The starting design is a 71-residue minibinder in which two loops and a helix meet the target, a RusA family crossover junction endodeoxyribonuclease from Pyramidobacter piscolens.

Target sequence: MKKNMKSDKPELLSAVSIDALPPSVNHAYCRSRRGTFKTAEAKAWQERAAYELFRARTRQEPYADKVEVRIGMFKRDRRERDLDNLMKLAMDAIQDSGVIRDDRQIYSIVAEKAVGCGRDCLTIEVRTMEQRSDDHADLR

Starting design: MSEDERIDRAFNAMADRFPGIPKNSTLRRYFAEGVKEYASLPPEEAVKALARDFPAITDLEAALRYIREYL

Backbone model:
């Protein structure tokens, strides 16, 4: 029986809290004669996040339909950092985790930040969207 | 065949059998680390420990056969 779009709560597919922030864009990518590539720091963060998402998943196989993502950035000090700098690494981690098949399935991202939190932390939640085949759900 | 090659073949068999395991360098690396960490255990215990790290391994008998065949 197909799921009705009027669910009060999307299904959680995976959720993690990583006790490190991803590197900023200036420290995540290197330019060389061979092109642009990830630094070792960025790759290590992405690999850890992908593995933790993989282990925390709630389904046995990759989810194939539209998902929404919630990202929380918590900074130890009050120094500001732009949210958009972390999105590519987080989306790459979600795709590598096997929670979803492809990052093109990500139709909604909600990102929030807080500073002065006493510790650095990034949270990632991946959830199903209300209707698998109803594109109008995204227009509300 | 080298140990790394045997581990790679075991990973491919696991990921083919358990499609919840993505065939990428990240999960391949964590799989190899688990195999090496549990190498001193009897195979039945090693596969149980590996399945705790890889919850996508839902059939321990199948996983045990791959461990014995390749490793």
């Amino acid at each position: 029986m197909k799921k009705n779009m009027k669910s009060d709560k999307p299904e959680l597919l995976s959720a993690v809290s990583i006790d490190a922030l991803p590197p900023s864009v200036n420290h995540a990518y290197c330019r060389s004669r061979r092109g642009t590539f990830k630094t070792a720091e960025a790759k290590a963060w992405q690999e850890r996040a992908a593995y933790e998402l993989f282990r925390a998943r709630t389904r046995q196989e990759p989810y194939a339909d539209k998902v929404e993502v919630r990202i929380g950035m918590f900074k130890r000090d009050r120094r500001e950092r732009d949210l958009d700098n972390l999105m590519k690494l987080a989306m790459d981690a979600i795709q590598d985790s096997g929670v979803i098949r492809d990052d093109r399935q990500i139709y909604s991202i909600v990102a929030e930040k807080a500073v002065g939190c006493g510790r650095d932390c990034l949270t990632i939640e991946v959830r199903t969207m209300e209707q698998r085949s109803d594109d109008h759900a995204d227009l509300r | 065949m080298s140990e790394d090659e045997r581990i790679d073949r075991a990973f491919n068999a696991m990921a083919d059998r358990f499609p919840g395991i993505p065939k990428n360098s990240t999960l391949r690396r964590y799989f190899a680390e688990g195999v090496k960490e549990y190498a001193s255990l009897p195979p039945e215990e090693a596969v149980k420990a590996l399945a705790r790290d890889f919850p996508a391994i839902t059939d321990l008998e199948a996983a045990l056969r791959y461990i014995r065949e390749y490793l």

All structures and binding changes here come from computation, not from lab experiments.

The target presents a helical face carrying E47, Y51, F54 and R55, with a loop beyond it and a neighbouring patch around D96. The binder's first contact loop, P19 to N24, runs past target E61, R57, F54, G98 and D96. Its second helix lies against target E47, Y51 and F54, and its second contact loop, F54 to T58, meets target F54, R55 and Q60. Both chains have an F54, so I specify which is meant. Mutations are always in the binder.

The first variant combines R29K and F54Y. R29, in helix 2, forms a salt bridge with target E47, and binder F54 rests against target F54. With both mutations in place, predicted binding falls. The salt bridge and ring contact survive, and the backbone of binder R52 gains a hydrogen bond to target R55, but binder A56 loses touch with target F54. The added hydroxyl may unsettle the loop, or lysine may be a poorer partner for the glutamate. The starting design stays.

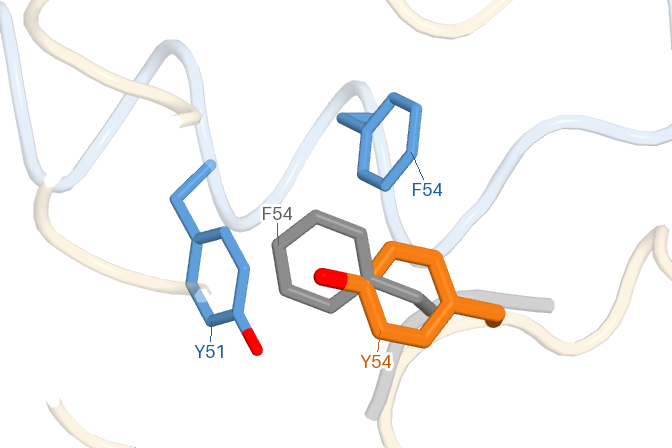
F54Y beside target Y51 and F54, with the old side chain in gray, the new one in orange and target residues in blue. Each close-up shows one of several predicted models, with close polar atoms joined by dashes; a bond that most other predictions lack is treated as absent in the text.

Y66I and R68K change two helix 4 residues that make no lasting contact with the target. After these mutations, the binder is predicted to hold on more tightly than the starting design does. Neither new residue reaches the target, and binder P19 slips away from target E61, so the contacts don't explain the gain. Both mutations are carried forward.

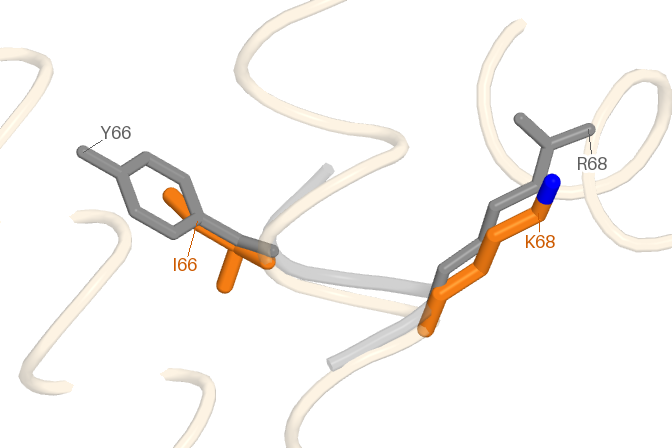
Y66I and R68K, with no target residue near enough to draw.

N24L and D53L replace two polar residues. N24 hydrogen-bonds to the backbone of target D96, while D53, in helix 3, bonds through its own backbone to target Y51. Once both are made, the binder is expected to grip far more loosely than the best design so far, and it has no reliable placement on the target. Leucine cannot make the asparagine's side-chain hydrogen bond, a plausible cost, though losing the charge of D53 may matter too.

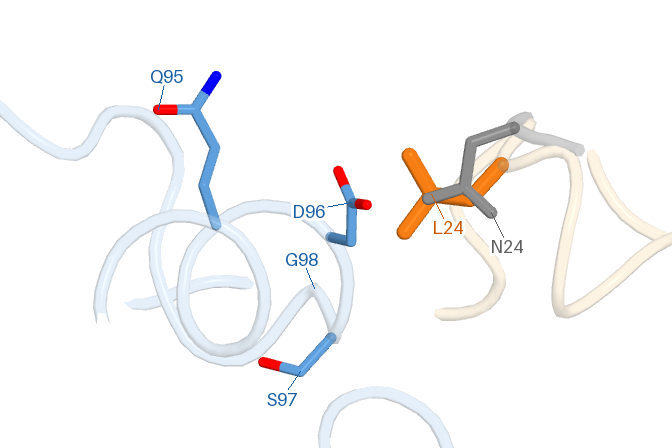
N24L laid onto the earlier design's pose, near target Q95, D96, S97 and G98.

Next come L27I, A49L and A56P. L27 in helix 2 and A56 in the second contact loop both lean on target F54, while A49 in helix 3 stays clear of the target. This variant is predicted to leave the binder better able to bind. I27 touches target Y51 as well as F54, and P56 adds target R57, although binder I21 loses its contact with target F54. L49 makes no contact. Isoleucine may fit the aromatic pair better, and proline may stiffen the loop in a useful shape, but neither is tested alone. All three join the best design so far.

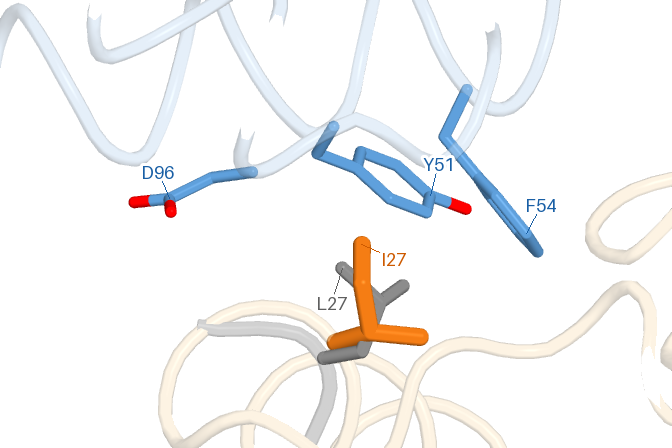
L27I with target Y51, F54 and D96.

P22T and P56F remove a proline from each contact loop. P22 nestles against target F54 and G98, and P56 against target F54 and R57. The pair is a large loss for predicted binding, and the binder's position becomes uncertain. Proline restricts the backbone, so both loops may have lost their shape.

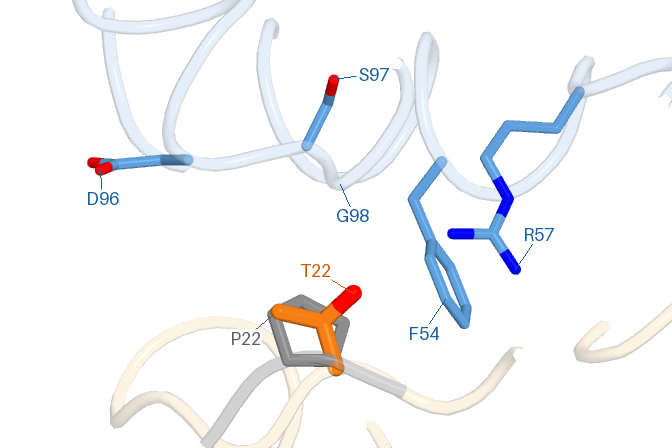
P22T near target F54, R57, D96, S97 and G98.

G20I is paired with P56L. The backbone of G20 hydrogen-bonds to target R57, the same arginine that P56 touches. With these in place, predicted binding drops steeply, and no dependable pose emerges. Glycine allows backbone angles that isoleucine resists, and leucine lacks proline's rigidity, so either could disturb the fit around that arginine.

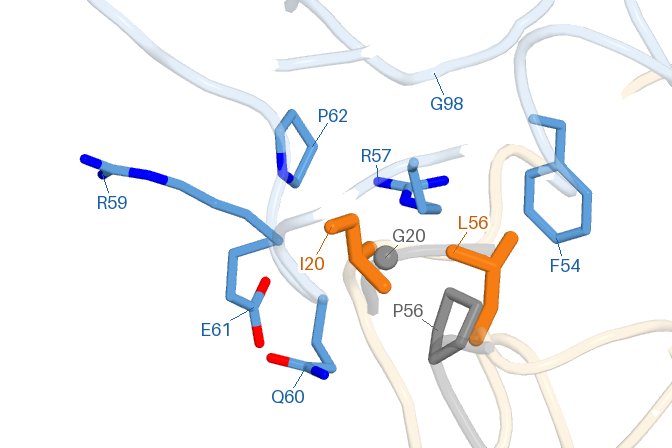
G20I and P56L laid onto the earlier design's pose, near target F54, R57, Q60 and E61.

G20K and P56Y put a positive charge and an aromatic ring at those same two contacts with target R57. After the swap, the binder is modelled as holding on far more loosely than the best design so far, without a settled position. Lysine could in principle pair with nearby target E61, but any such benefit seems outweighed, perhaps by added bulk or altered loop shape.

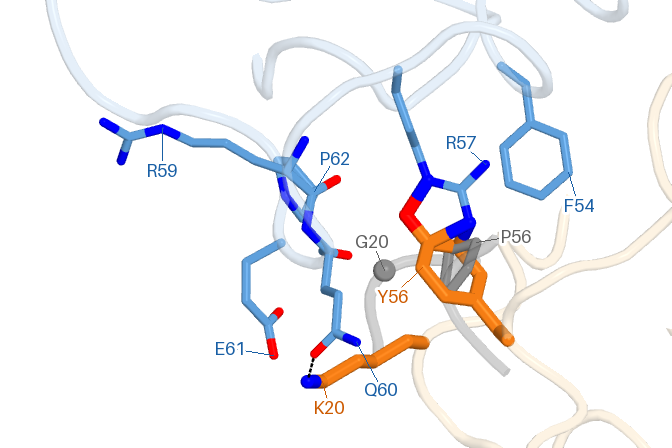
G20K and P56Y near target F54, R57, Q60 and E61.

T26V changes a helix 2 residue lying against target E47, and P56A returns the proline beside target F54 and R57 to alanine. Once they are made, the binder is expected to grip much more weakly, and its pose is unresolved. Valine has threonine's shape without the hydroxyl, which may suit a charged neighbour poorly. Alanine at 56 was compatible with a pose in the earlier designs, so T26V deserves suspicion, though the background has since changed.

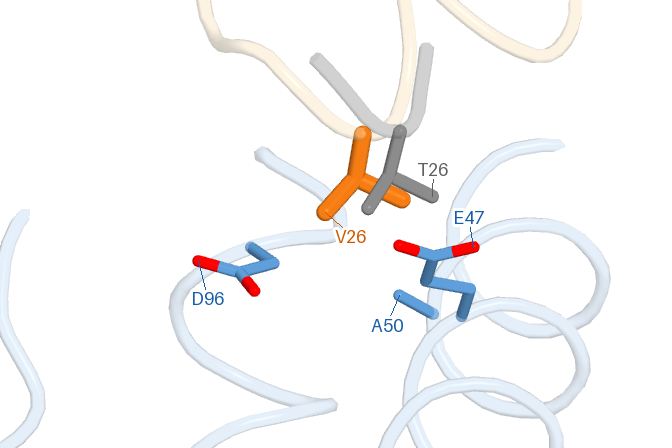
T26V with target E47, A50 and D96.

P19M alters a loop proline that only grazes target E61, and I27T alters the residue set against target Y51 and F54. The variant is predicted to be far less able to bind, and it cannot be placed with any certainty. Threonine is smaller and more polar than isoleucine, probably a poor match for two aromatic rings. P19 could also matter for the shape of its loop.

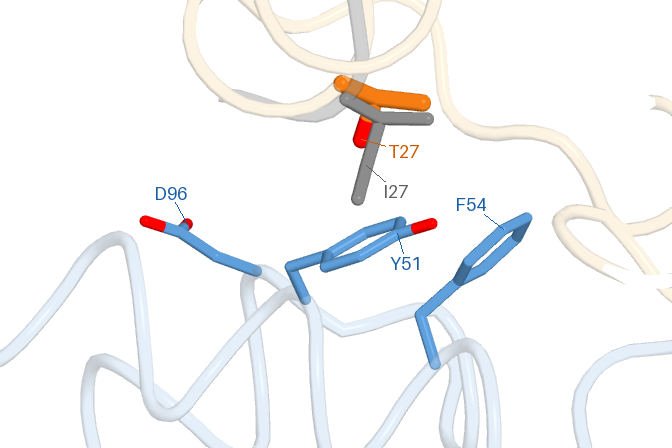
I27T laid onto the earlier design's pose, with target Y51, F54 and D96.

N24S, R29T and P56A shrink three side chains: the hydrogen-bond partner of target D96, the salt-bridge partner of target E47, and the proline at target F54 and R57. Together they are a major loss for computed binding, leaving no trustworthy pose. Serine may be too short to reach the target backbone, and threonine has no charge to offer the glutamate, so several supports may go at once.

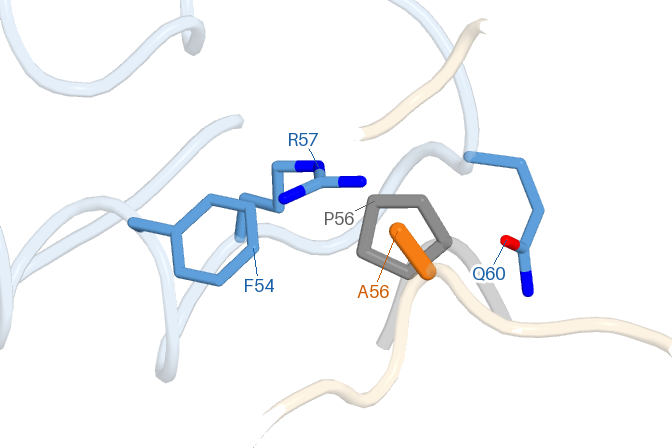
P56A with target F54, R57 and Q60.

I21Y and I27Y introduce two tyrosines. I21, in the first contact loop, brushes target F54, while I27 sits against target Y51 and F54. With both in place, predicted binding falls sharply and the binder finds no clear position. The rings may simply be too large for the space around the target's own aromatics.

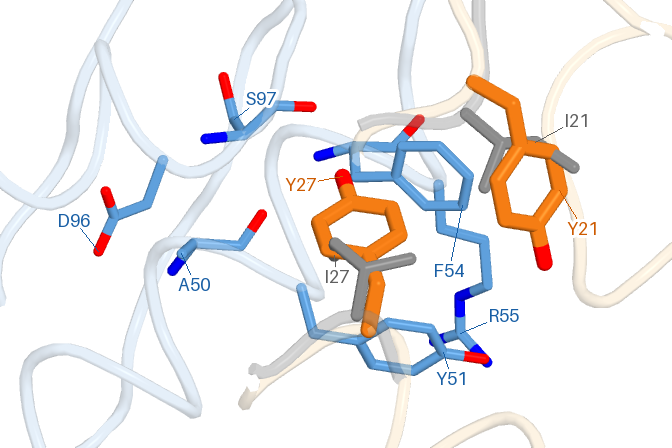
I21Y and I27Y laid onto the earlier design's pose, near target A50, Y51, F54 and D96.

R29Q, Y30H and F54M arrive together. R29 pairs with target E47, Y30 in helix 2 lies on target Y51, and binder F54 now touches both target Y51 and F54. After these mutations, the binder is expected to hold on far more loosely than the best design so far. Q29 hardly reaches target E47, H30 still meets target Y51, and M54 keeps only target F54. Losing the salt bridge while thinning the aromatic contact is a likely explanation.

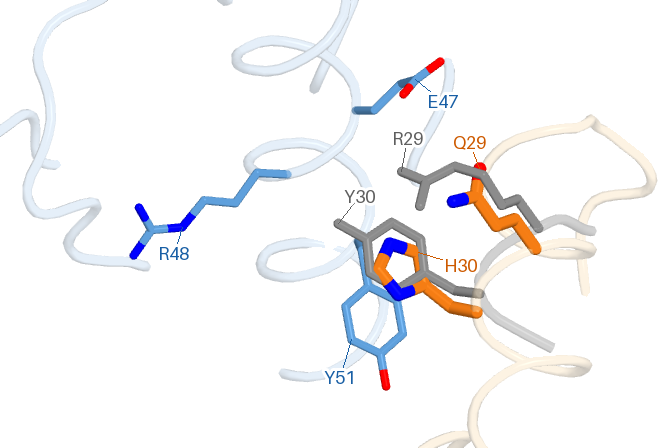
R29Q and Y30H with target E47, R48 and Y51.

G20S comes with R52V and D53N in helix 3. G20 bonds to target R57, R52 skims target R55, and D53 lies lightly against target Y51, F54 and R55. Once all three are made, the modelled grip is much weaker. S20 keeps the backbone bond and adds contact with target Q60, while the backbones of V52 and N53 bond to target R55 and Y51, respectively. However, binder P22 leaves target G98 and binder P55 leaves target F54. The new hydrogen bonds may not make up for that looser packing.

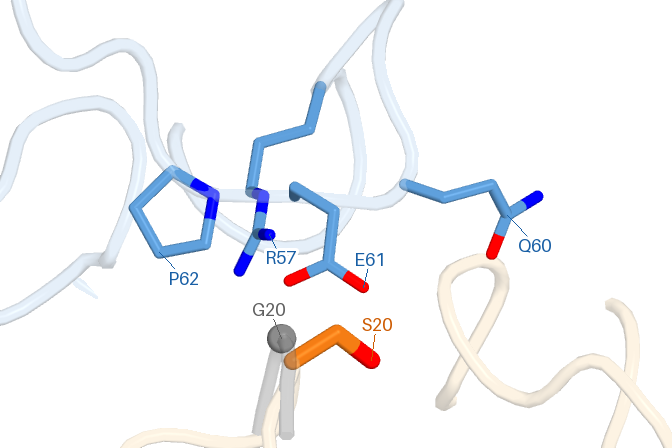
G20S with target R57, Q60, E61 and P62.

Y30N and P56S put small polar residues where a tyrosine covers target Y51 and a proline meets target F54 and R57. This variant is predicted to be much less able to bind, and its placement is unreliable. Both mutations give up a ring that lay against a target aromatic, which probably leaves too little nonpolar contact.

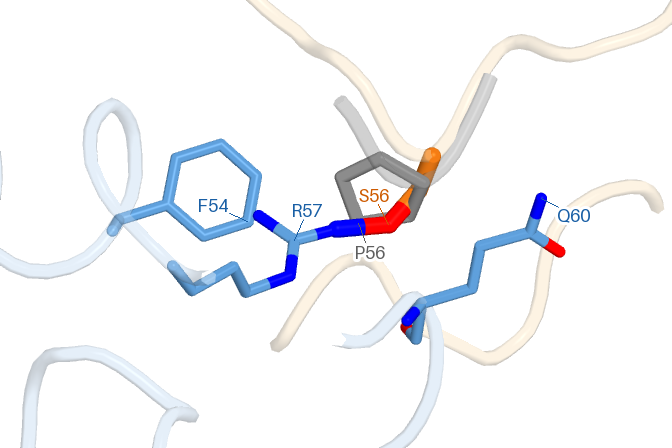
P56S with target F54, R57 and Q60.

P56Y and T58E both sit in the second contact loop, where P56 touches target F54 and R57 and binder T58 touches target Q60. The combination is a heavy loss for predicted binding, despite many new contacts. Y56 lies along target R57, T58 and Q60, with hydrogen bonds to R57 and Q60. E58 also bonds to target Q60, and the backbone of binder R52 to target R55. Yet position 56 no longer touches target F54, which suggests that polar contacts on the target's loop are a poor trade for that one.

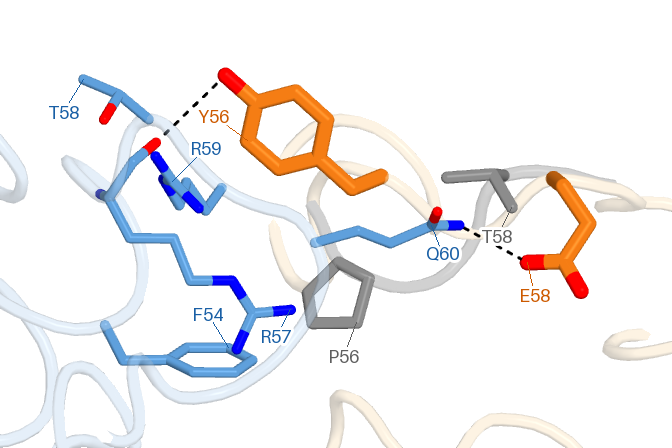
P56Y and T58E with target F54, R57, T58, R59 and Q60.

G20A adds a methyl group at the backbone link to target R57, and Y30W enlarges the ring on target Y51. With the two in place, computed binding falls a long way. A20 keeps its hydrogen bond and reaches target Q60, while W30 stays on target Y51 and bonds to the backbone of target E47. Meanwhile, binder I27 loses target Y51 and binder T58 loses target Q60. Each larger residue may be displacing an existing contact.

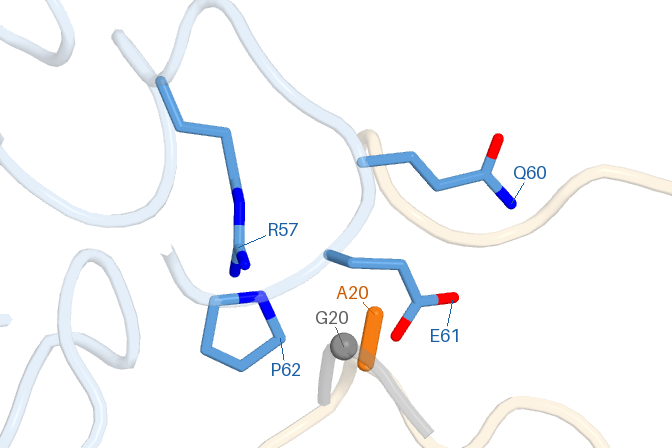
G20A with target R57, Q60, E61 and P62.

R52Q neutralises the arginine that skims target R55, and F54V shrinks the binder's ring against target Y51 and F54. After both, the binder is predicted to hold on much more loosely than the best design so far. The backbone of Q52 bonds to target R55, but V54 touches only target F54. Removing a positive charge near an arginine looks harmless, so the missing ring is the likelier cause.

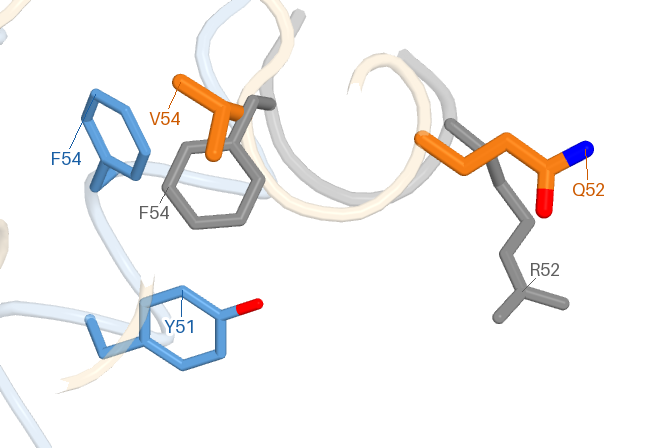
F54V and R52Q with target Y51 and F54.

F54Q and P56E make the second contact loop more polar, replacing the phenylalanine at target Y51 and F54 and the proline at target F54 and R57. Once they are made, the expected grip is far weaker, with no convincing pose. Glutamate might pair with target R57, but neither new side chain is well suited to covering an aromatic surface.

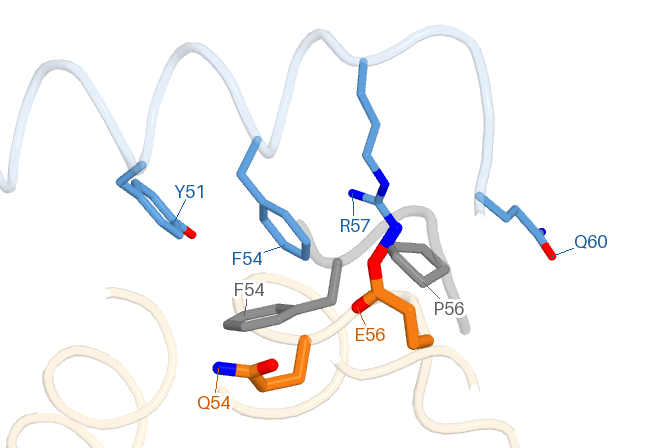
F54Q and P56E with target Y51, F54, R57 and Q60.

N12D in helix 1 and A63G in helix 4 change residues with no sustained target contact. The variant is predicted to leave the binder better able to bind than the best design so far. Both positions stay out of the interface, but binder I21 regains its contact with target F54. A small shift within the binder could be responsible, though the contacts don't show how. Both mutations are kept.

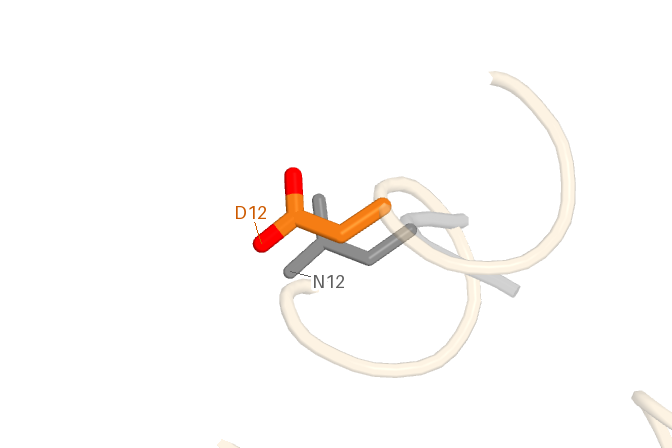
N12D, with no target residue near enough to draw.

That variant is the best design overall. It carries N12D, L27I, A49L, A56P, A63G, Y66I and R68K, has a confidently modelled interface, and is predicted to bind far better than the start.

Final design: MSEDERIDRAFDAMADRFPGIPKNSTIRRYFAEGVKEYASLPPEEAVKLLARDFPPITDLEAGLRIIKEYL

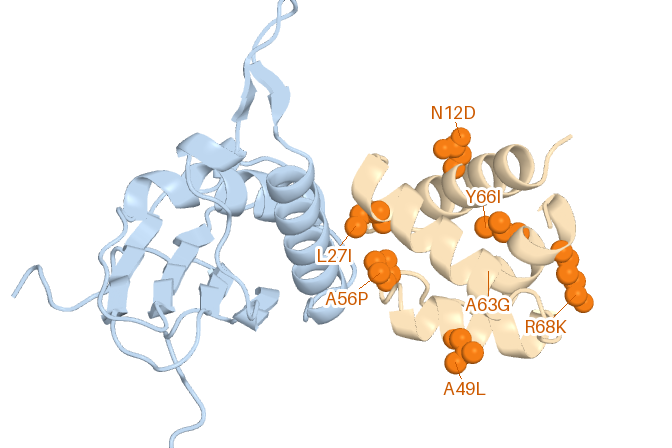
The final complex, with the target in pale blue, the binder in pale orange and side chains that differ from the start as orange spheres.

For this target, the predictions favor a close, nonpolar fit around its Y51 and F54. The binder supplies it with mid-sized aliphatic residues at 21 and 27, tyrosine at 30, phenylalanine at 54, and prolines at 22, 55 and 56. Around that centre, they favor polar contacts at particular spots: R29 and T26 at target E47, N24 at the backbone of target D96, and the G20 backbone at target R57. In the final model, binder D53 also forms a salt bridge with target R55, although binder R52 brings a like charge close to it, and binder T58 rests on target Q60.

The predictions argue against putting a side chain at 20, replacing the proline at 56, removing the positive charge at 29, or making the residues on the aromatic patch smaller, bulkier or more polar. Extra hydrogen bonds do not rescue variants that lose packing there. Since every variant changes several residues, these preferences are inferred from recurring patterns. Two of the three predicted gains come entirely from mutations outside the interface, so the rest of the binder is worth exploring as well.